# Mutating a nanobody against a Lactobacillaceae phospholipid-binding protein

The target is a PBP family phospholipid-binding protein from Lactobacillaceae. The nanobody's site on it consists of loops and short helical stretches.

Target sequence: MKINVSLDDNNFLPDKYAKFAPAENRLNDTPVTNFPITVDEVPDGTQSLAVVFVDYDSVPVAGFVWIHWLAANLPVADIPEDLVHSDVSYTHGTNSKYAQYRQDNPALTQNYVGPTPPDKTHDYTLKVLAVDTQLDLDDGYFLNDFRRAVKGHVLASASVELPARSN

Starting nanobody: EVQLVESGGGVVQPGRSLRLSCAASGFTIQRYTMHWVRQAPGKGLEWIGNIYARSLIAYNPSLKSLVTISRDDSTNTLYLQMNSLRAEDTAIYYCARGSNGSPLFDYWGKGTLVTVSS

This is the structural model for those sequences.
């Protein structure tokens, strides 16, 4: 299984998807347009894809790993840019904006939230999982729910590090 | 020129349903958070809910069981479905466009009056 995300000429996640996103790619001053993901060599028997996008480099800054994007029950295909406005049906997971908004703002808490590293370049970890079933998850699921639901169902996974600039 | 035009208001009996429309022009509603807000006679504004995407809709918790927000991107139209209408739902209903760069509303419609009366 292979995944690819196009980086800019300086090998960063393009500004459209991150800290310097233009106004049309923001919601409440938060970047919310996801990058497209090319997915290749998916194992036979895969019934859905799942996405986990996190910042491990946030631990020294925030005290914990920051969850930027959770998506499950995606079709076995390339993942389009701006997924929430596409025709694709999937299950939305809850990101770390939940600490601020709780249940009040699903447009921010159950969506892609782009990298905004406050101090220096962070490497954001994208993982895509090939799953042998549709997972029994509802919109708003948390990462712990995902971990339990996916156990024993992962046929393959692929990961890439996506650096995002702070300056 | 950005315009928002509400329609579908009128006099309805208690217990009935009503669907309001908000026709947008001068921009594509798909790219914005769109809101419904109402103002009852002599009261302040009450937020009803918003829609950012088909699957990303938020409601005022006190109204959640009574209303449904949807939109049709092909006709650039926002909808509010209201069910089991009560006299207290009598209000002017506005649609508004959220700013993507701030929490403020940047454009409002003129409103449509709904009167719930037996």
């Amino acid at each position: 299984m292979k995944i690819n995300v196009s980086l800019d000429d300086n090998n960063f996640l393009p500004d459209k998807y991150a800290k310097f996103a233009p106004a049309e790619n923001r919601l409440n001053d938060t970047p919310v347009t996801n990058f497209p993901i090319t997915v290749d060599e998916v194992p036979d028997g895969t019934q859905s894809l799942a996405v986990v996008f996190v910042d491990y480099d946030s631990v020294p800054v925030a005290g914990f790993v920051w969850i930027h994007w959770l998506a499950a029950n995606l079709p076995v295909a390339d993942i389009p840019e701006d997924l929430v406005h596409s025709d694709v049906s999937y299950t939305h997971g809850t990101n770390s904006k939940y600490a601020q908004y709780r249940q009040d703002n699903p447009a921010l808490t159950q969506n892609y939230v782009g990298p905004t590293p406050p101090d220096k370049t962070h490497d954001y970890t994208l993982k895509v999982l090939a799953v042998d079933t549709q997972l029994d998850l509802d919109d708003g699921y948390f990462l712990n729910d995902f971990r339990r639901a996916v156990k024993g169902h992962v046929l393959a996974s692929a990961s890439v590090e996506l650096p995002a600039r702070s300056n | 020129e950005v315009q928002l035009v509400e329609s579908g208001g009128g006099v309805v009996q208690p217990g009935r349903s009503l669907r309001l429309s908000c026709a947008a022009s001068g921009f594509t509603i798909q790219r914005y958070t769109m809101h419904w807000v109402r103002q009852a006679p002599g009261k302040g504004l009450e937020w009803i809910g918003n829609i950012y995407a088909r699957s990303l809709i938020a409601y005022n918790p006190s109204l959640k069981s009574l209303v449904t927000i949807s939109r049709d991107d092909s006709t650039n139209t926002l909808y509010l479905q209201m069910n089991s209408l009560r006299a207290e739902d009598t209000a002017i209903y506005y649609c508004a466009r959220g700013s993507n760069g701030s929490p403020l509303f940047d454009y409002w419609g003129k409103g449509t009056l709904v009167t719930v009366s037996s």

Every structure and binding verdict here comes from computation, not measurement. Numbering is sequential along each chain and follows no antibody scheme.

Initially, the binder's CDR1 meets target H85 through Q30, and target E24 and D82 through R31. CDR2 covers the region around target V84, H92 and A107, while CDR3 reaches target N28. Each trial mutates the template, meaning the best design so far, and is compared with it.

## Trial 1: Y52L

Per the model, binding after Y52L drops sharply. This CDR2 tyrosine rests against target L27, H85 and A107, and its backbone hydrogen-bonds to H85. The variant cannot be placed reliably, perhaps because leucine cannot span the surface the ring covers. Y52 stays.

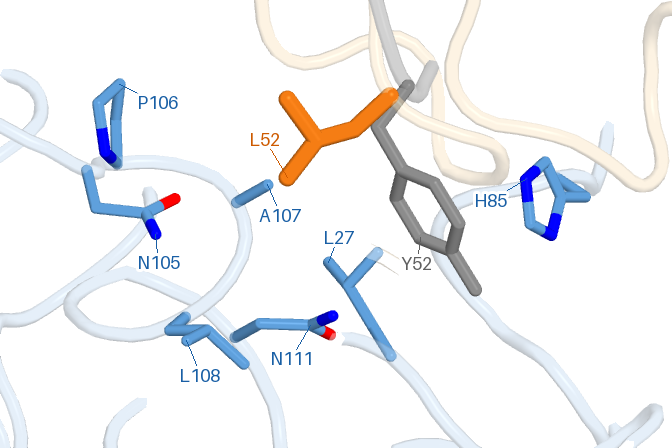
Y52L overlaid on the template's pose near target L27, H85 and A107, with the old side chain gray, the new one orange and target residues blue. In every panel, a dashed line is a polar contact in that particular model; a bond that most other predictions lack is treated as absent in the text.

## Trial 2: L56Q+N100L

The predicted outcome of L56Q+N100L is a large loss of binding. In CDR2, L56 nestles among target V84, H92, P106, A107, Q110 and N111, while N100 in CDR3 bonds backbone to backbone with target N28. No dependable pose emerges. Burying a polar glutamine may be costly, but neither mutation is isolated, and both are dropped.

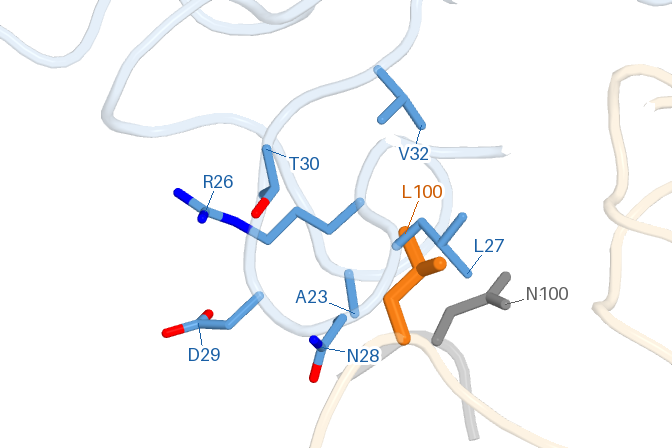
N100L overlaid on the template's pose near target R26, N28 and D29.

## Trial 3: T33I+L56H

T33I+L56H is expected to lower affinity. T33 in CDR1 only grazes target L27, so replacing the well-packed L56 with a more polar ring seems the likelier cause, although the variant's pose is uncertain. The template stands.

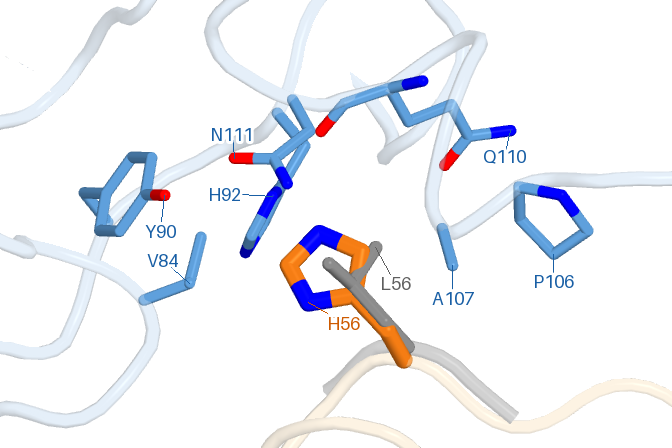
L56H overlaid on the template's pose near target V84, H92 and A107.

## Trial 4: G101L

Against the template, G101L ranks higher for predicted binding. The CDR3 glycine merely brushes target D29, whereas leucine lies against target A23. The added nonpolar contact plausibly explains the gain, and G101L joins the template.

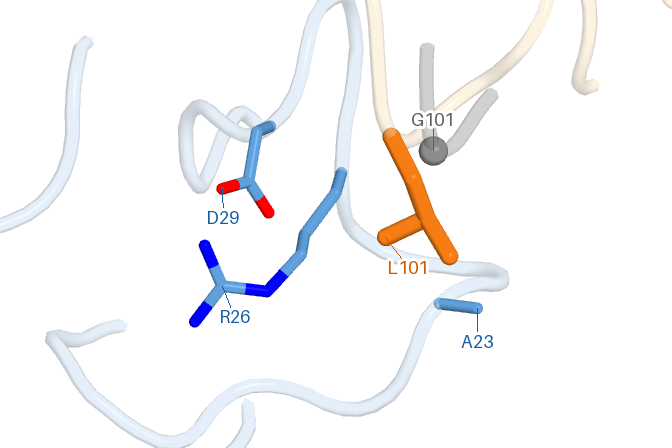
G101L beside target A23, R26 and D29.

## Trial 5: R31Y+T33D

Modelled binding falls steeply after R31Y+T33D. Tyrosine cannot reproduce R31's salt bridge to target D82, and aspartate would put a charge beside the target's nonpolar L27. Either could hurt, and no trustworthy pose distinguishes them. Neither is kept.

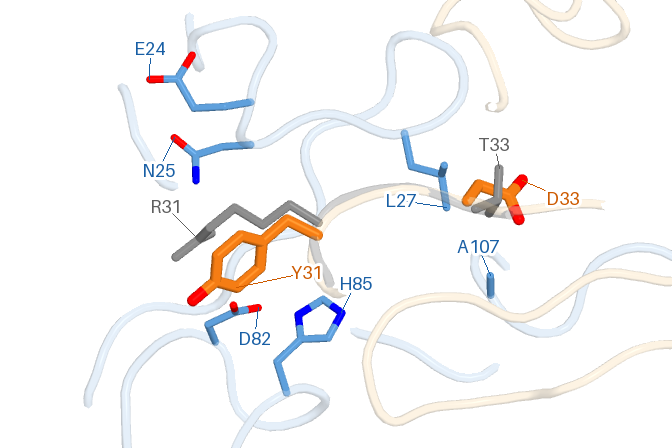
R31Y+T33D overlaid on the template's pose near target L27, D82 and H85.

## Trial 6: L56Q+L101N

The computed outcome of L56Q+L101N is a large loss of binding. Polar amides replace two leucines, one by target V84 and H92 and the other on target A23. The variant's placement is unresolved, but lost hydrophobic packing is a reasonable inference. Both leucines stay.

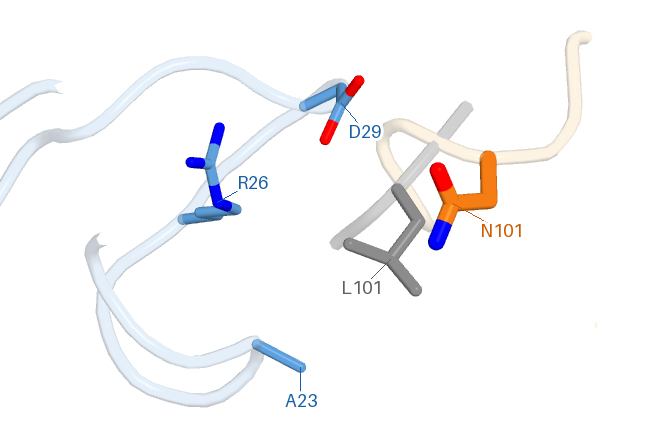
L101N overlaid on the template's pose near target A23, R26 and D29.

## Trial 7: Q30S+L56Q

Q30S+L56Q is expected to lower affinity greatly. Binder Q30 lies against target H85 and hydrogen-bonds to its backbone, which serine may be too short to reach. With no reliable pose, the best clue is that L56Q accompanies large predicted losses with three different partners, suggesting that position 56 needs a hydrophobic side chain. The template is unchanged.

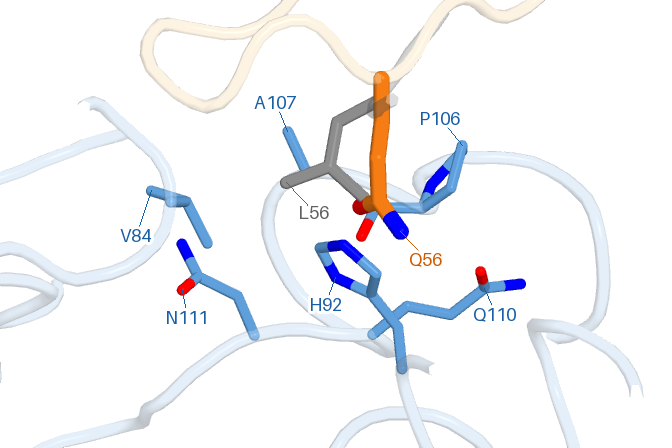
L56Q overlaid on the template's pose near target V84, H92 and A107.

## Trial 8: R31T+I57L

R31T+I57L ranks below the template for predicted binding. Threonine gives up the salt bridge to target D82 and only skims target E24 and H85. Binder position 57 grazes target P106 with either side chain, so the lost arginine is the likelier cause. The pair is set aside.

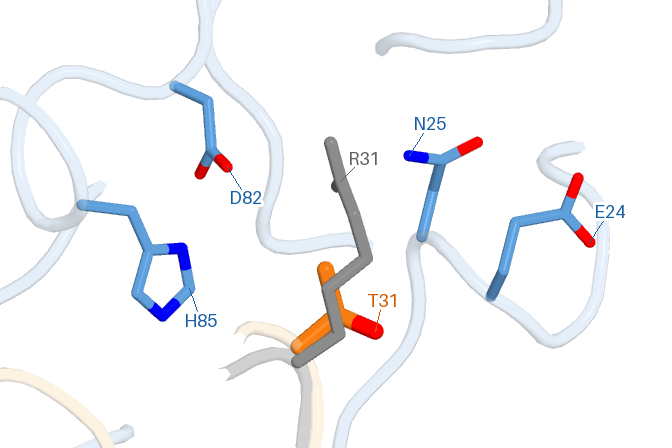
R31T beside target E24, D82 and H85.

## Trial 9: L101N+P103S

Per the model, binding moves downward after L101N+P103S. In CDR3, L101's packing against target A23 and P103's against target N28 give way to glancing contacts, and binder N100 no longer rests on target R26. The loop seems to sit more loosely, and neither mutation is kept.

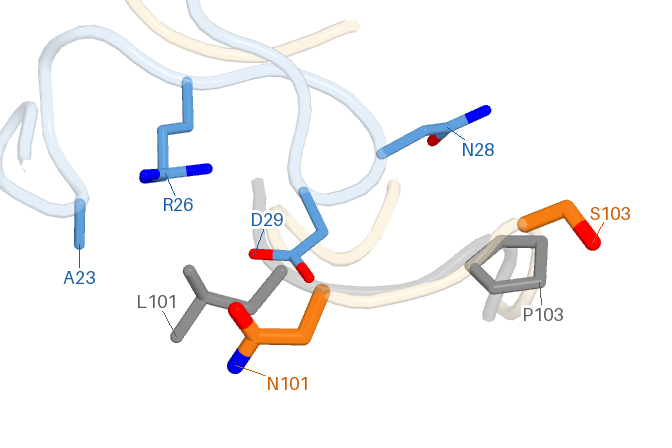
L101N+P103S beside target A23, R26, N28 and D29.

## Trial 10: R31G+Y52R

The predicted result of R31G+Y52R is a large loss of binding. Glycine removes the charge that pairs with target D82, while a flexible, charged arginine replaces the ring on target L27, H85 and A107. Both may matter, though the model cannot settle on a pose. The template stands.

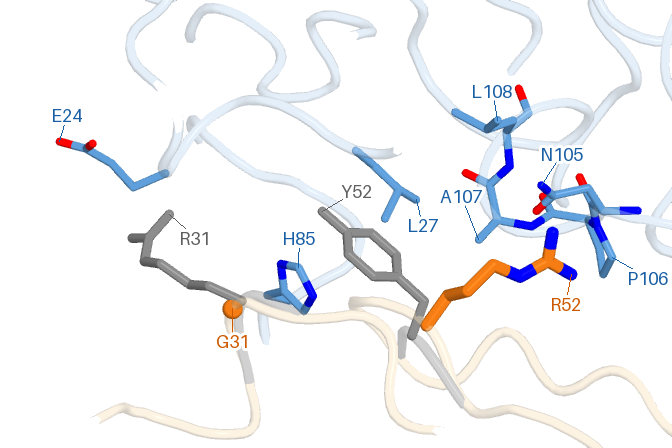
R31G+Y52R overlaid on the template's pose near target E24, L27 and H85.

## Trial 11: R31Y+A53Q

R31Y+A53Q is expected to weaken affinity substantially. Target D82 again loses its partner, and glutamine may crowd the spot where CDR2's small A53 meets target V84. The pose is too uncertain to confirm this, and both mutations are dropped.

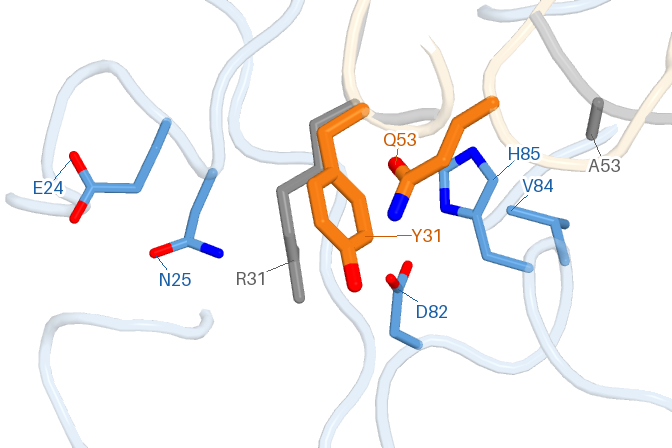
R31Y+A53Q overlaid on the template's pose near target D82, V84 and H85.

## Trial 12: R54H+N100M

R54H+N100M ranks far below the template for computed binding. Binder R54 only skirts target S86, D87 and S89. Binder N100 hydrogen-bonds to the backbone of target A23, leans on target R26 and pairs its main chain with target N28 and D29. Methionine lacks the amide, but without a credible pose the contacts do not explain so large a drop. Neither mutation is kept.

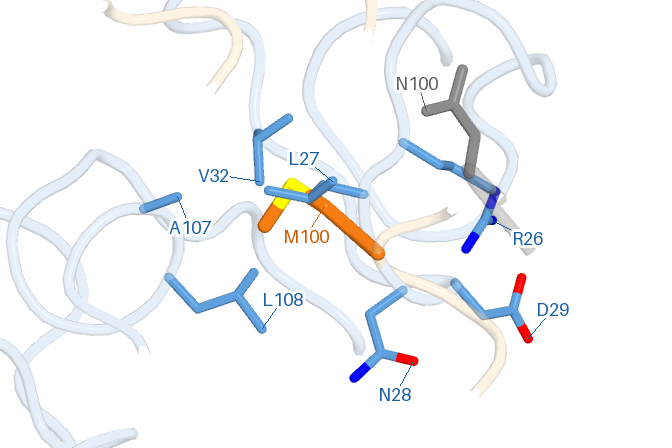
N100M overlaid on the template's pose near target R26, N28 and D29.

## Trial 13: N100W

Modelled binding after N100W moves neither up nor down appreciably. Tryptophan keeps the main-chain bonds to target N28 and D29, trading asparagine's other contacts for packing against target A23 and E24. Binder R31 also loses its salt bridge to target D82. The new packing may offset these losses. N100 stays.

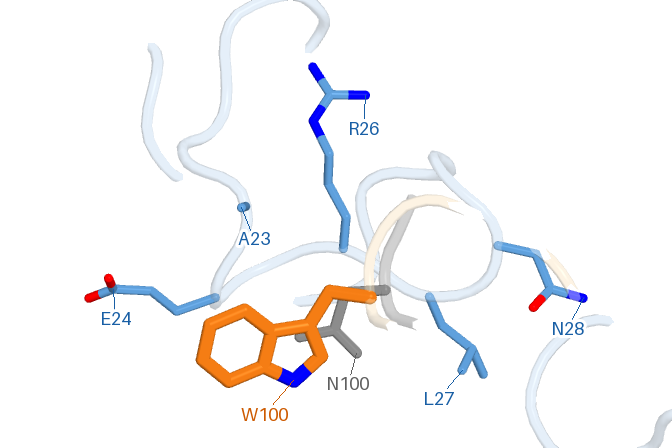
N100W beside target A23, E24 and R26.

## Trial 14: T33L+P103N

The predicted outcome of T33L+P103N is a gain in binding. Leucine settles against target L27, which threonine hardly reaches, while asparagine touches target N28 more lightly than proline does. The leucine pairing is a plausible cause, though neither mutation is tested alone. Both join the template.

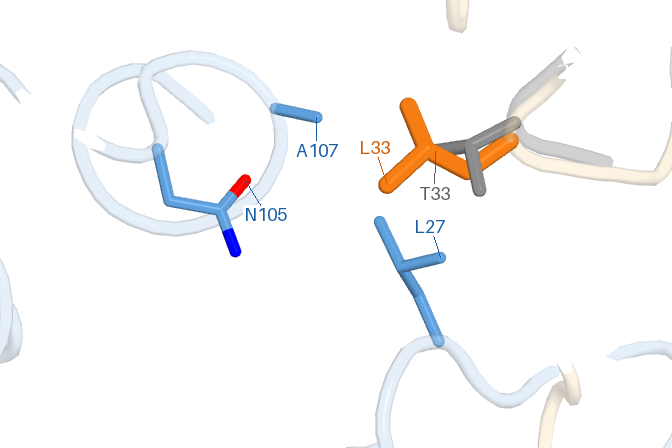
T33L beside target L27, N105 and A107.

## Trial 15: I57L+G98Q

I57L+G98Q is expected to raise affinity. In CDR3, G98 has no steady target contact, whereas glutamine hydrogen-bonds to target N28. Binder R31 also gains a hydrogen bond to target H85. Position 57 still only grazes target P106, so the new bonds seem the likelier explanation, although I57L may contribute. Both mutations are carried forward.

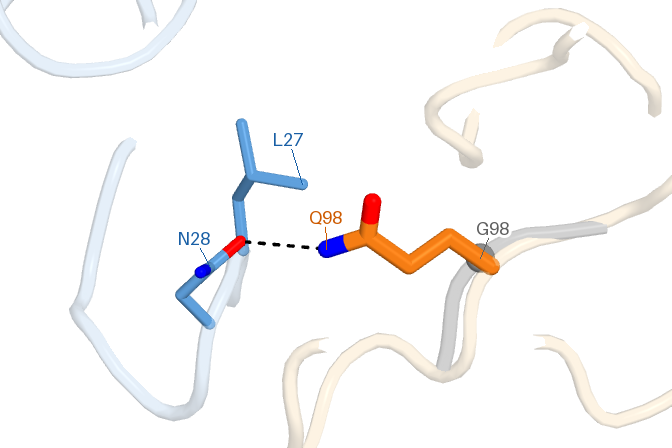
G98Q beside target L27 and N28.

## Trial 16: A53M+R54M

Against the template, A53M+R54M ranks much lower for predicted binding. M53 reaches target H85 as well as V84, while M54 loses arginine's light contact with the target loop around D87.

Elsewhere, binder L33 comes off target L27, R31 loses its bond to the backbone of target E24, and Y52 exchanges its backbone bond to target H85 for another hydrogen bond to that residue. New packing of R31 against target H85 and L56 against target P106 apparently fails to compensate. Bulk at position 53 may shift the whole interface. Neither mutation is kept.

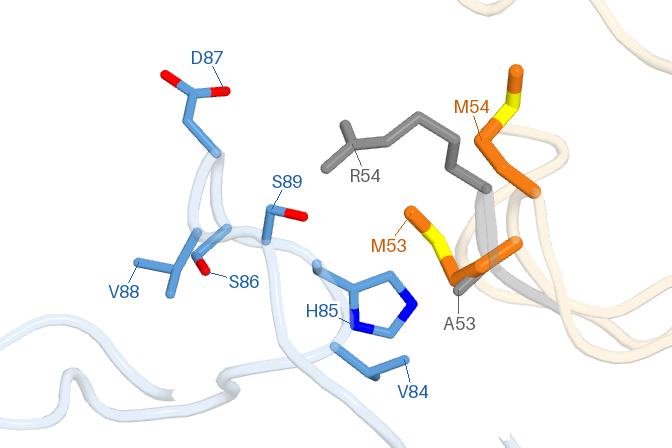
A53M+R54M beside target V84, H85, S86 and D87.

## What the predictions favor

The best design carries T33L+I57L+G98Q+G101L+P103N and is predicted to bind far better than the start.

Final nanobody: EVQLVESGGGVVQPGRSLRLSCAASGFTIQRYLMHWVRQAPGKGLEWIGNIYARSLLAYNPSLKSLVTISRDDSTNTLYLQMNSLRAEDTAIYYCARQSNLSNLFDYWGKGTLVTVSS

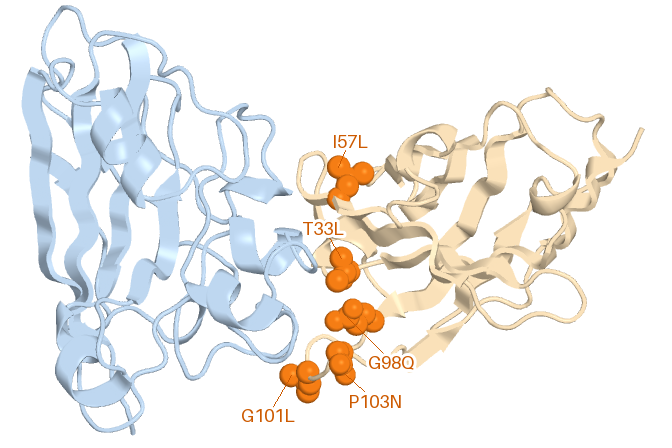
The final complex, with the target pale blue, the binder pale orange and side chains that differ from the start as orange spheres.

The predictions favor a snug CDR2 core: an aromatic Y52 across target L27, V84, H85 and A107, a hydrophobic L56 by target V84 and H92, and probably a small residue at 53. Binder S55 and A58 flank this core at target H92 and P106. In CDR1, long polar side chains appear to suit the site, with Q30 bonding to target H85 and a positive R31 pairing with target D82.

Along the target loop from A23 to D29, the favored designs place leucines at binder positions 33 and 101 against target L27 and A23, and a hydrogen-bonding glutamine at 98 beside target N28. Binder position 100 holds this loop through its backbone and accepts asparagine or tryptophan.

The predictions disfavor losing the ring at 52. They also rank lower the variants with polar residues at 56, asparagine at 101, aspartate at 33, bulk at 53, or replacements for R31 or R54, although that evidence comes from paired mutations.